Minibinder design against a gammaproteobacterial sulfurtransferase

The binder covers a surface of the sulfurtransferase formed by two helices, the loop that joins them and a second loop near the C-terminus. Aromatic and aliphatic side chains lie here among charged ones, and the 68-residue binder faces them with its second and third helices. All structures and effects here are computed, so a prediction, not an assay, decides each outcome.

Target sequence: MTAMHIAGREVHFNKHGLLASFNDWDNDVAEALAAEQGLALNDCHWAVIHFLREYYAFHEIPPSPKVIIRAIGHQVSPHLPCTRKNLQSLFPMGGCKQACRLAGLPEFYCHSC

Starting binder sequence: SLYDKIIRKYEKAYDRYAAKGHPEPAAEARRIMERLEKLKKRGLSRQELEDFDEAADSILRELERRAQ

Predicted complex (target, then binder):
Amino acid sequence: MTAMHIAGREVHFNKHGLLASFNDWDNDVAEALAAEQGLALNDCHWAVIHFLREYYAFHEIPPSPKVIIRAIGHQVSPHLPCTRKNLQSLFPMGGCKQACRLAGLPEFYCHSC
Amino acid sequence: SLYDKIIRKYEKAYDRYAAKGHPEPAAEARRIMERLEKLKKRGLSRQELEDFDEAADSILRELERRAQ
């Protein structure tokens, strides 16, 4: 396991670079991980990240890209709709896999998009 | 019912992977069935059940691919 110092606390990651504990996540963790990849998080990023966390907390499995797009289409800022094309541009460092890492999902098998 | 069809699909998948000596996808098929039972108790709409099946099937296929 590795650790990062984020917002005054230690946060632990497993050997795959994923958050070691699902509940050890907060918005500061997401911001720190995004900053390492040069990504500034906007409203659409947060909509995806929070949906991923809510979905995984309930289902214990990452959602498919179709589910993400359908759900966030109702939560999107009027200026930046979260369509399938938008997801790929929002997460340029691996698409849905990048989104799952920022959301702190513990599963290595997040879907490609 | 749709639930019964989906759970039986993963039961058959488990049996196939176990018979082929693919323990990782077999274990995941079992975990999928356990998650489905939890979700049935909490109540799922038809759409939520179909969405879960699509996601679970995709993960299981990826694990099968890695096992080969």

Each design mutates the reference, meaning the best binder so far, and is compared with it. Mutations are always in the binder.

Against the target, p.Gln47Met with p.Ala55Leu makes for a binder predicted to be about unchanged. In the third helix, Met47 rests against the target's Arg70 as the glutamine does, and Leu55 meets the target's Ser64, which alanine only grazes. The pose shifts and the second helix gains contacts with the target's Glu60 and Ile61, but to no net benefit. The starting design remains the reference.

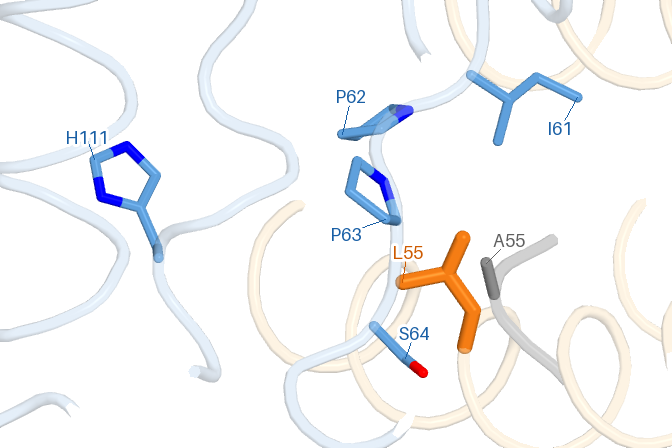
Close-up of p.Ala55Leu near the target's Ile61, Ser64 and His111, with the old side chain gray, the new one orange and target residues blue. Only one of the repeated predictions is pictured each time, with dashes for its possible hydrogen bonds; some don't hold up in repeat predictions, and the text doesn't count them.

Consider p.Asp51Glu with p.Leu63Val. Relative to the reference, predicted affinity is sharply lowered, and both are dropped. Asp51, in the third helix, lies against the target's Val67 and forms a salt bridge with its Arg70, while Leu63 has no steady target contact. The variant cannot be placed with confidence. Glutamate's extra carbon may misplace the charge, or valine may weaken the helix.

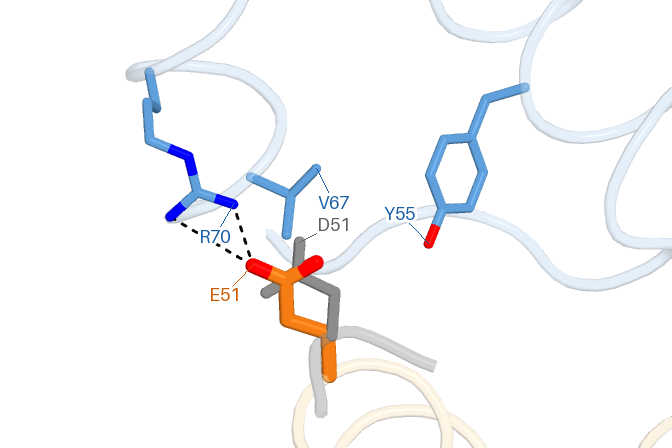
Close-up of p.Asp51Glu with the target's Tyr55, Val67 and Arg70.

In the third helix, p.Ile59Ser is predicted to weaken binding greatly and is not kept. Ile59 nestles among the target's Ile61, Tyr109 and His111, spanning both loops. With serine no reliable pose emerges, probably because a small polar side chain cannot fill this largely nonpolar space.

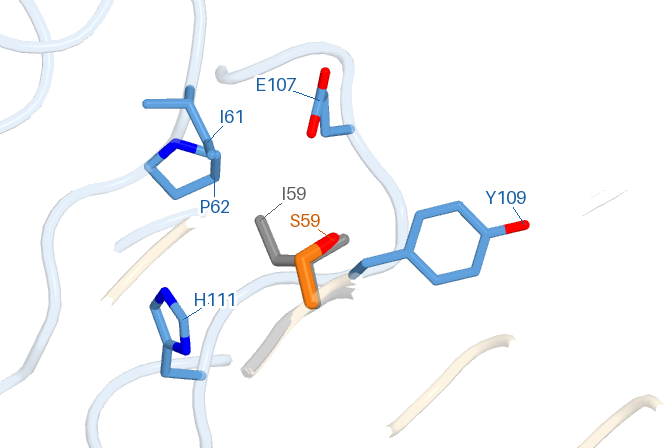
Close-up of p.Ile59Ser, overlaid on the reference pose, with the target's Ile61, Tyr109 and His111.

By prediction, p.Arg35Phe with p.Leu44Trp likely diminishes binding a great deal, so the reference stands. Arg35, in the second helix, leans on the target's Glu60 and hydrogen-bonds to its backbone. Leu44, in a loop, only brushes the target's Phe58 and His59. The variant's placement is uncertain. Phenylalanine cannot donate that hydrogen bond, though tryptophan's bulk could also be responsible.

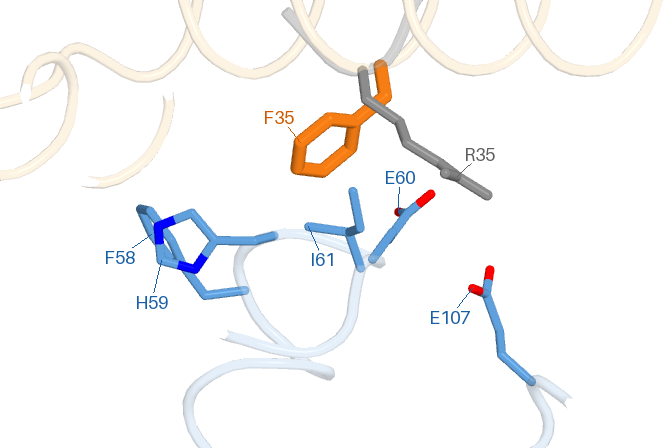
Close-up of p.Arg35Phe, overlaid on the reference pose, with the target's His59, Glu60 and Ile61.

Predicted binding after p.Asp51Gln is much weaker, and the aspartate stays. Glutamine is longer and neutral, so it cannot form the salt bridge with the target's Arg70, and no dependable pose is found. Taken with the glutamate design, this suggests that reach may matter here as well as charge.

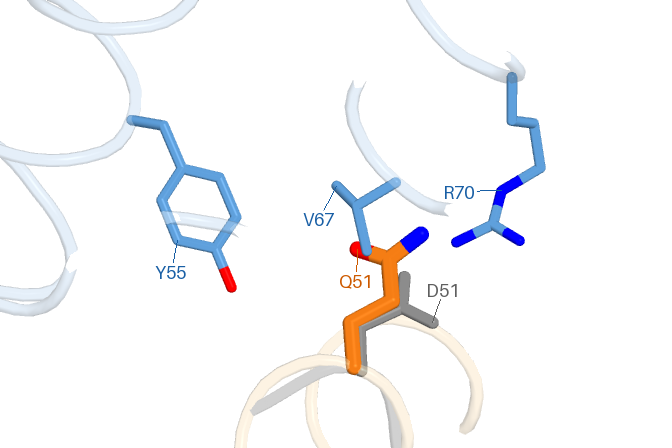
Close-up of p.Asp51Gln, overlaid on the reference pose, with the target's Val67 and Arg70.

Against the target, p.Gln47Tyr with p.Ala56Tyr makes for a far worse predicted binder, and neither is retained. Gln47 touches the target's Arg70, and Ala56, further along the third helix, just reaches the target's Ile61. The variant has no well-defined position. A ring may not fit where alanine sits, but the two effects cannot be separated.

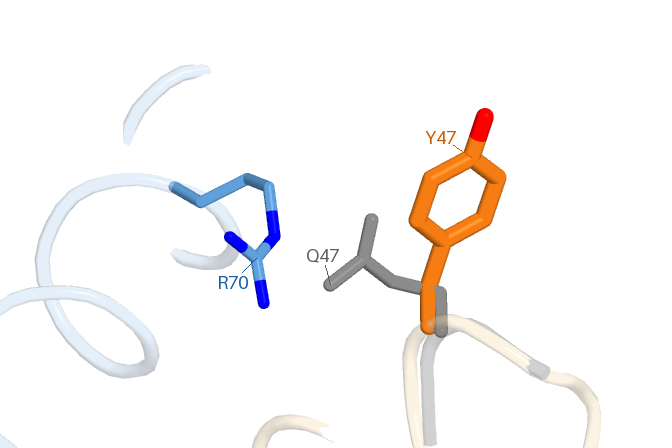
Close-up of p.Gln47Tyr, overlaid on the reference pose, with the target's Arg70.

Consider p.Arg42Met with p.Ala55Glu. Computed affinity falls far below that of the reference, which stays in place. Arg42, in the second helix, lies against the target's Phe58 and hydrogen-bonds to its backbone, which the methionine side chain cannot do. Glu55 brings a charge to a spot beside the target's Ile61 and Pro62, where burying it could be costly. With no trustworthy pose, either explanation is possible.

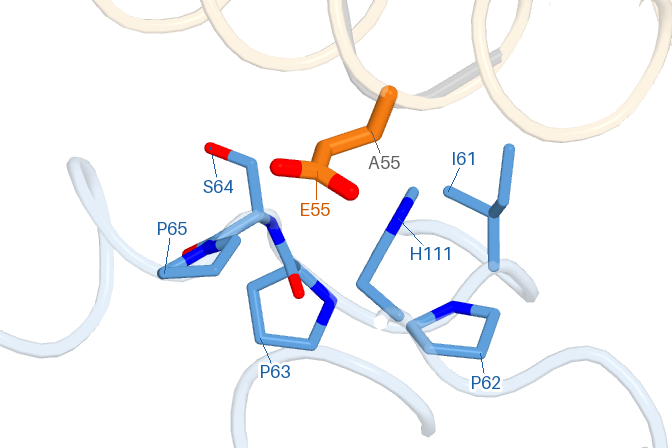
Close-up of p.Ala55Glu, overlaid on the reference pose, with the target's Ile61, Pro62, Ser64 and His111.

In the loop and third helix respectively, p.Leu44Glu and p.Asp51Gly together weaken predicted binding severely and are discarded. Glycine removes the side chain that meets the target's Val67 and Arg70, and it tends to destabilize helices. Glutamate puts a charge near the target's Phe58. The complex is not confidently modelled, as with the other replacements of Asp51.

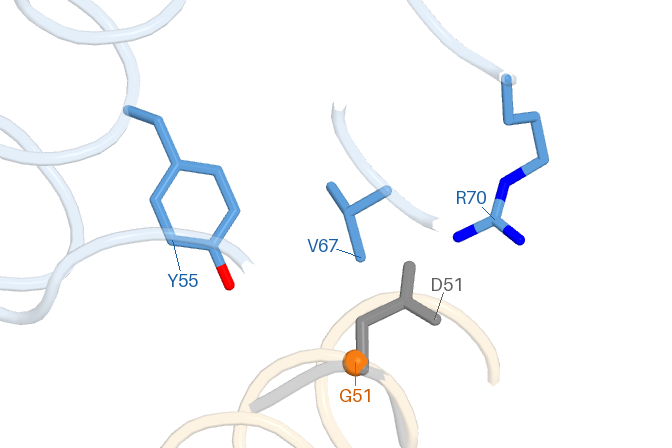
Close-up of p.Asp51Gly, overlaid on the reference pose, with the target's Val67 and Arg70.

By prediction, p.Phe52Leu with p.Ser58Met likely enhances binding, and this design becomes the reference. Both lie in the third helix. Leu52 keeps phenylalanine's contact with the target's Ile61 but loses the one with its His59. Met58 trades serine's hydrogen bond to the target's His111 for contact with its Ser64 and Pro65. The binder's Arg35 and Leu36 now reach the target's Ile61 too, although the binder's Glu28 comes close to the like-charged target Glu107. Broader nonpolar contact may explain the gain, which belongs to the pair.

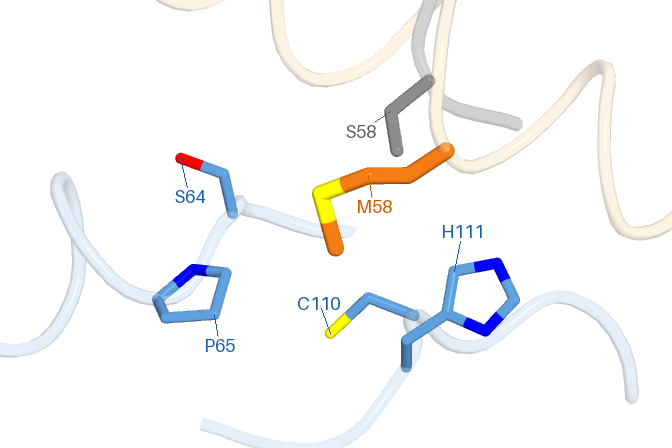
Close-up of p.Ser58Met with the target's Ser64, Pro65 and His111.

Predicted binding after p.Arg66Leu is stronger, and the mutation is carried forward. Near the end of the third helix, both side chains lie against the target's Phe108, so no new partner accounts for the change. Leucine plausibly suits the ring by offering a compact hydrophobic surface with no charge to accommodate.

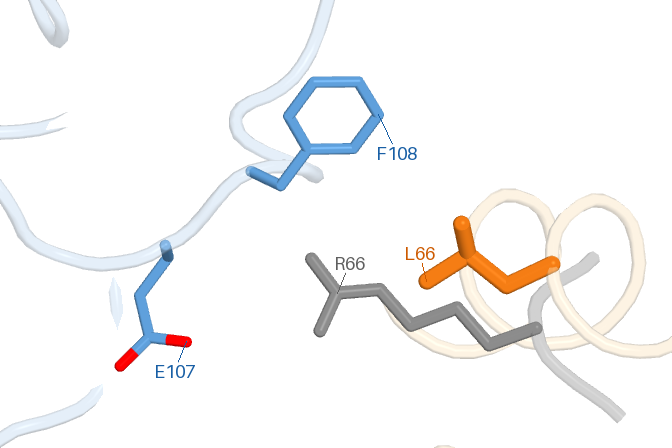
Close-up of p.Arg66Leu with the target's Glu107 and Phe108.

Against the target, p.Glu28Ile with p.Arg42Phe makes for a better predicted binder, which takes over as the reference. In the second helix, Ile28 removes the acid near the target's Glu107 and settles against its Phe108 and Tyr109. Phe42 meets the target's Phe58, which Arg42 by now hardly reaches. The binder also gains a salt bridge from Arg35 to the target's Glu60, and contacts from Leu44 to the target's Phe58 and from Leu52 to its His59. Less repulsion and better cover of the aromatic rings may both contribute.

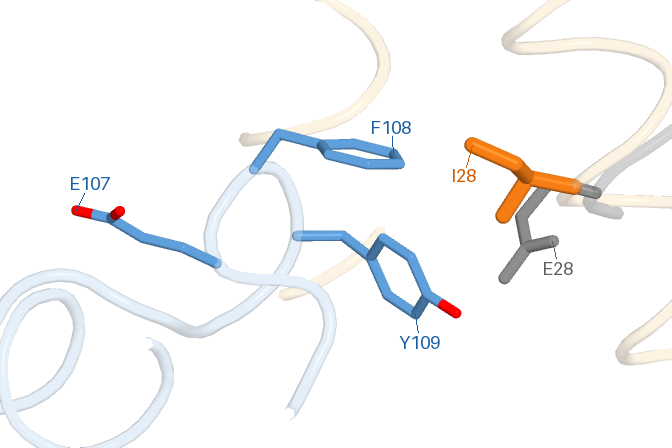
Close-up of p.Glu28Ile with the target's Glu107, Phe108 and Tyr109.

Consider p.Leu63Arg. Predicted affinity is greatly lowered, and the leucine is kept. Leu63, in the third helix, only skims the target's Tyr109, so its contacts do not explain why the variant has no reliable pose. It may instead support the binder's own helical bundle.

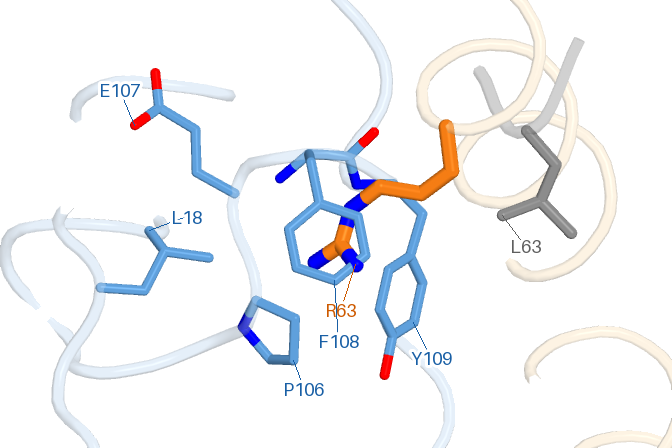
Close-up of p.Leu63Arg, overlaid on the reference pose, with the target's Phe108 and Tyr109.

In the second helix, p.Arg35Ile weakens predicted binding drastically and is set aside. In this reference, Arg35 hydrogen-bonds to the backbone of the target's Phe58 and His59 and forms a salt bridge with its Glu60. Isoleucine can do neither, and the placement becomes uncertain. As the phenylalanine design also suggests, this site seems to need a polar, positive group.

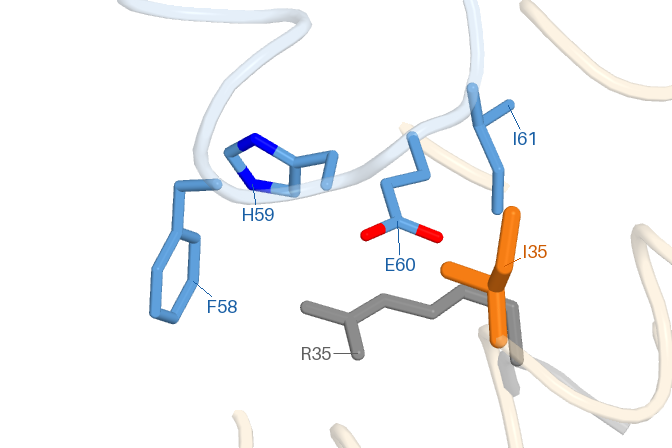
Close-up of p.Arg35Ile, overlaid on the reference pose, with the target's Phe58, His59 and Glu60.

By prediction, p.Glu24Tyr with p.Leu36Asp likely diminishes binding by a wide margin, leaving the reference as it is. In the second helix, Glu24 hydrogen-bonds to the target's His16, and Leu36 sits against the target's Ile61. No convincing pose remains. An acid against isoleucine is a poor chemical match, though losing the glutamate may matter too.

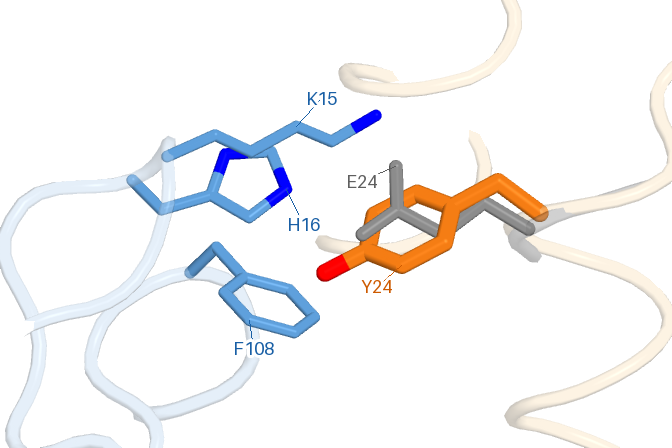
Close-up of p.Glu24Tyr, overlaid on the reference pose, with the target's Lys15, His16 and Phe108.

Predicted binding after p.Leu52Phe with p.Glu54Asp is weaker, and neither is adopted. Phe52 touches the target's His59 and Ile61, as leucine does. The shorter Asp54 keeps the salt bridge with the target's Lys66 but loses glutamate's close fit against that lysine and the target's Ser64. The binder's Met58 gains the target's Pro62, while Arg35 loses its salt bridge and Leu44 its contact with the target's Phe58. These losses may explain the decline, and either mutation could cause them.

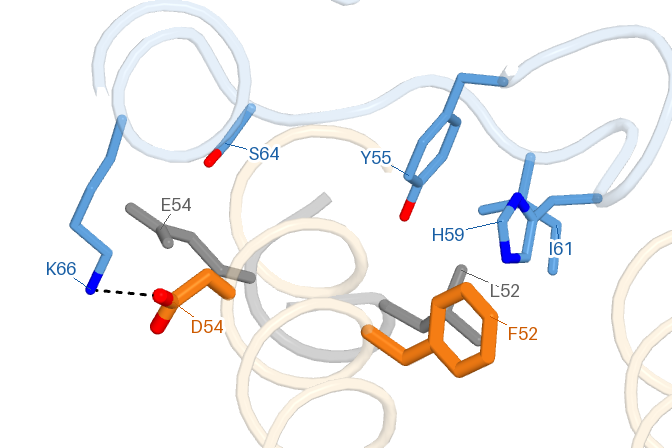
Close-up of p.Leu52Phe and p.Glu54Asp with the target's His59, Ile61, Ser64 and Lys66.

Against the target, p.Ile32Leu with p.Leu63Arg makes for a much worse predicted binder and is not kept. Ile32, in the second helix, bridges the target's Ile61 and Tyr109, and the variant cannot be reliably positioned. Since p.Leu63Arg alone has a similar effect, this says little about leucine at position 32.

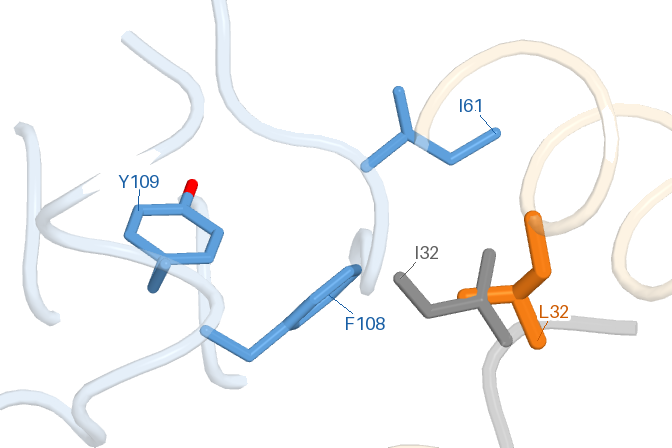
Close-up of p.Ile32Leu with the target's Ile61, Phe108 and Tyr109.

The best design overall carries p.Glu28Ile, p.Arg42Phe, p.Phe52Leu, p.Ser58Met and p.Arg66Leu. It is predicted to bind far better than the starting design, and its interface is modelled with confidence.

Final binder sequence: SLYDKIIRKYEKAYDRYAAKGHPEPAAIARRIMERLEKLKKFGLSRQELEDLDEAADMILRELERLAQ

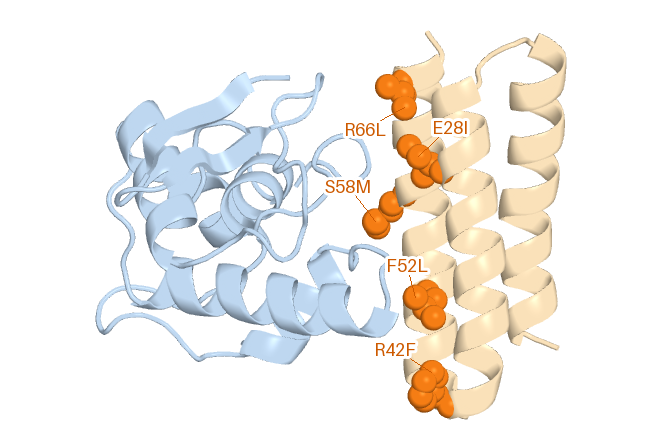
The whole final complex, with the target pale blue, the binder pale orange and the side chains that differ from the start as orange spheres.

The predictions favor a binder that covers this target's nonpolar side chains with its own. Binder positions 32, 36 and 52 surround the target's Ile61 with aliphatic groups, and positions 28, 59 and 66 do the same for its Phe108 and Tyr109. Phe42, Leu39 and Leu44 cover the target's Phe58, and Met58 reaches its Pro65. Single mutations support hydrophobic residues at 59, 63 and 66, whereas the gains at 28, 42, 52 and 58 come only from pairs.

The predictions also favor keeping specific charges: Arg35 for the target's Glu60 and nearby backbone, Asp51 for its Arg70 and, less certainly, Glu54 for its Lys66. They argue against a hydrophobic residue at 35, replacing the short acid at 51, a small polar residue at 59 and arginine at 63. On evidence from pairs alone, they also disfavor acids facing the target's Glu107 or Ile61.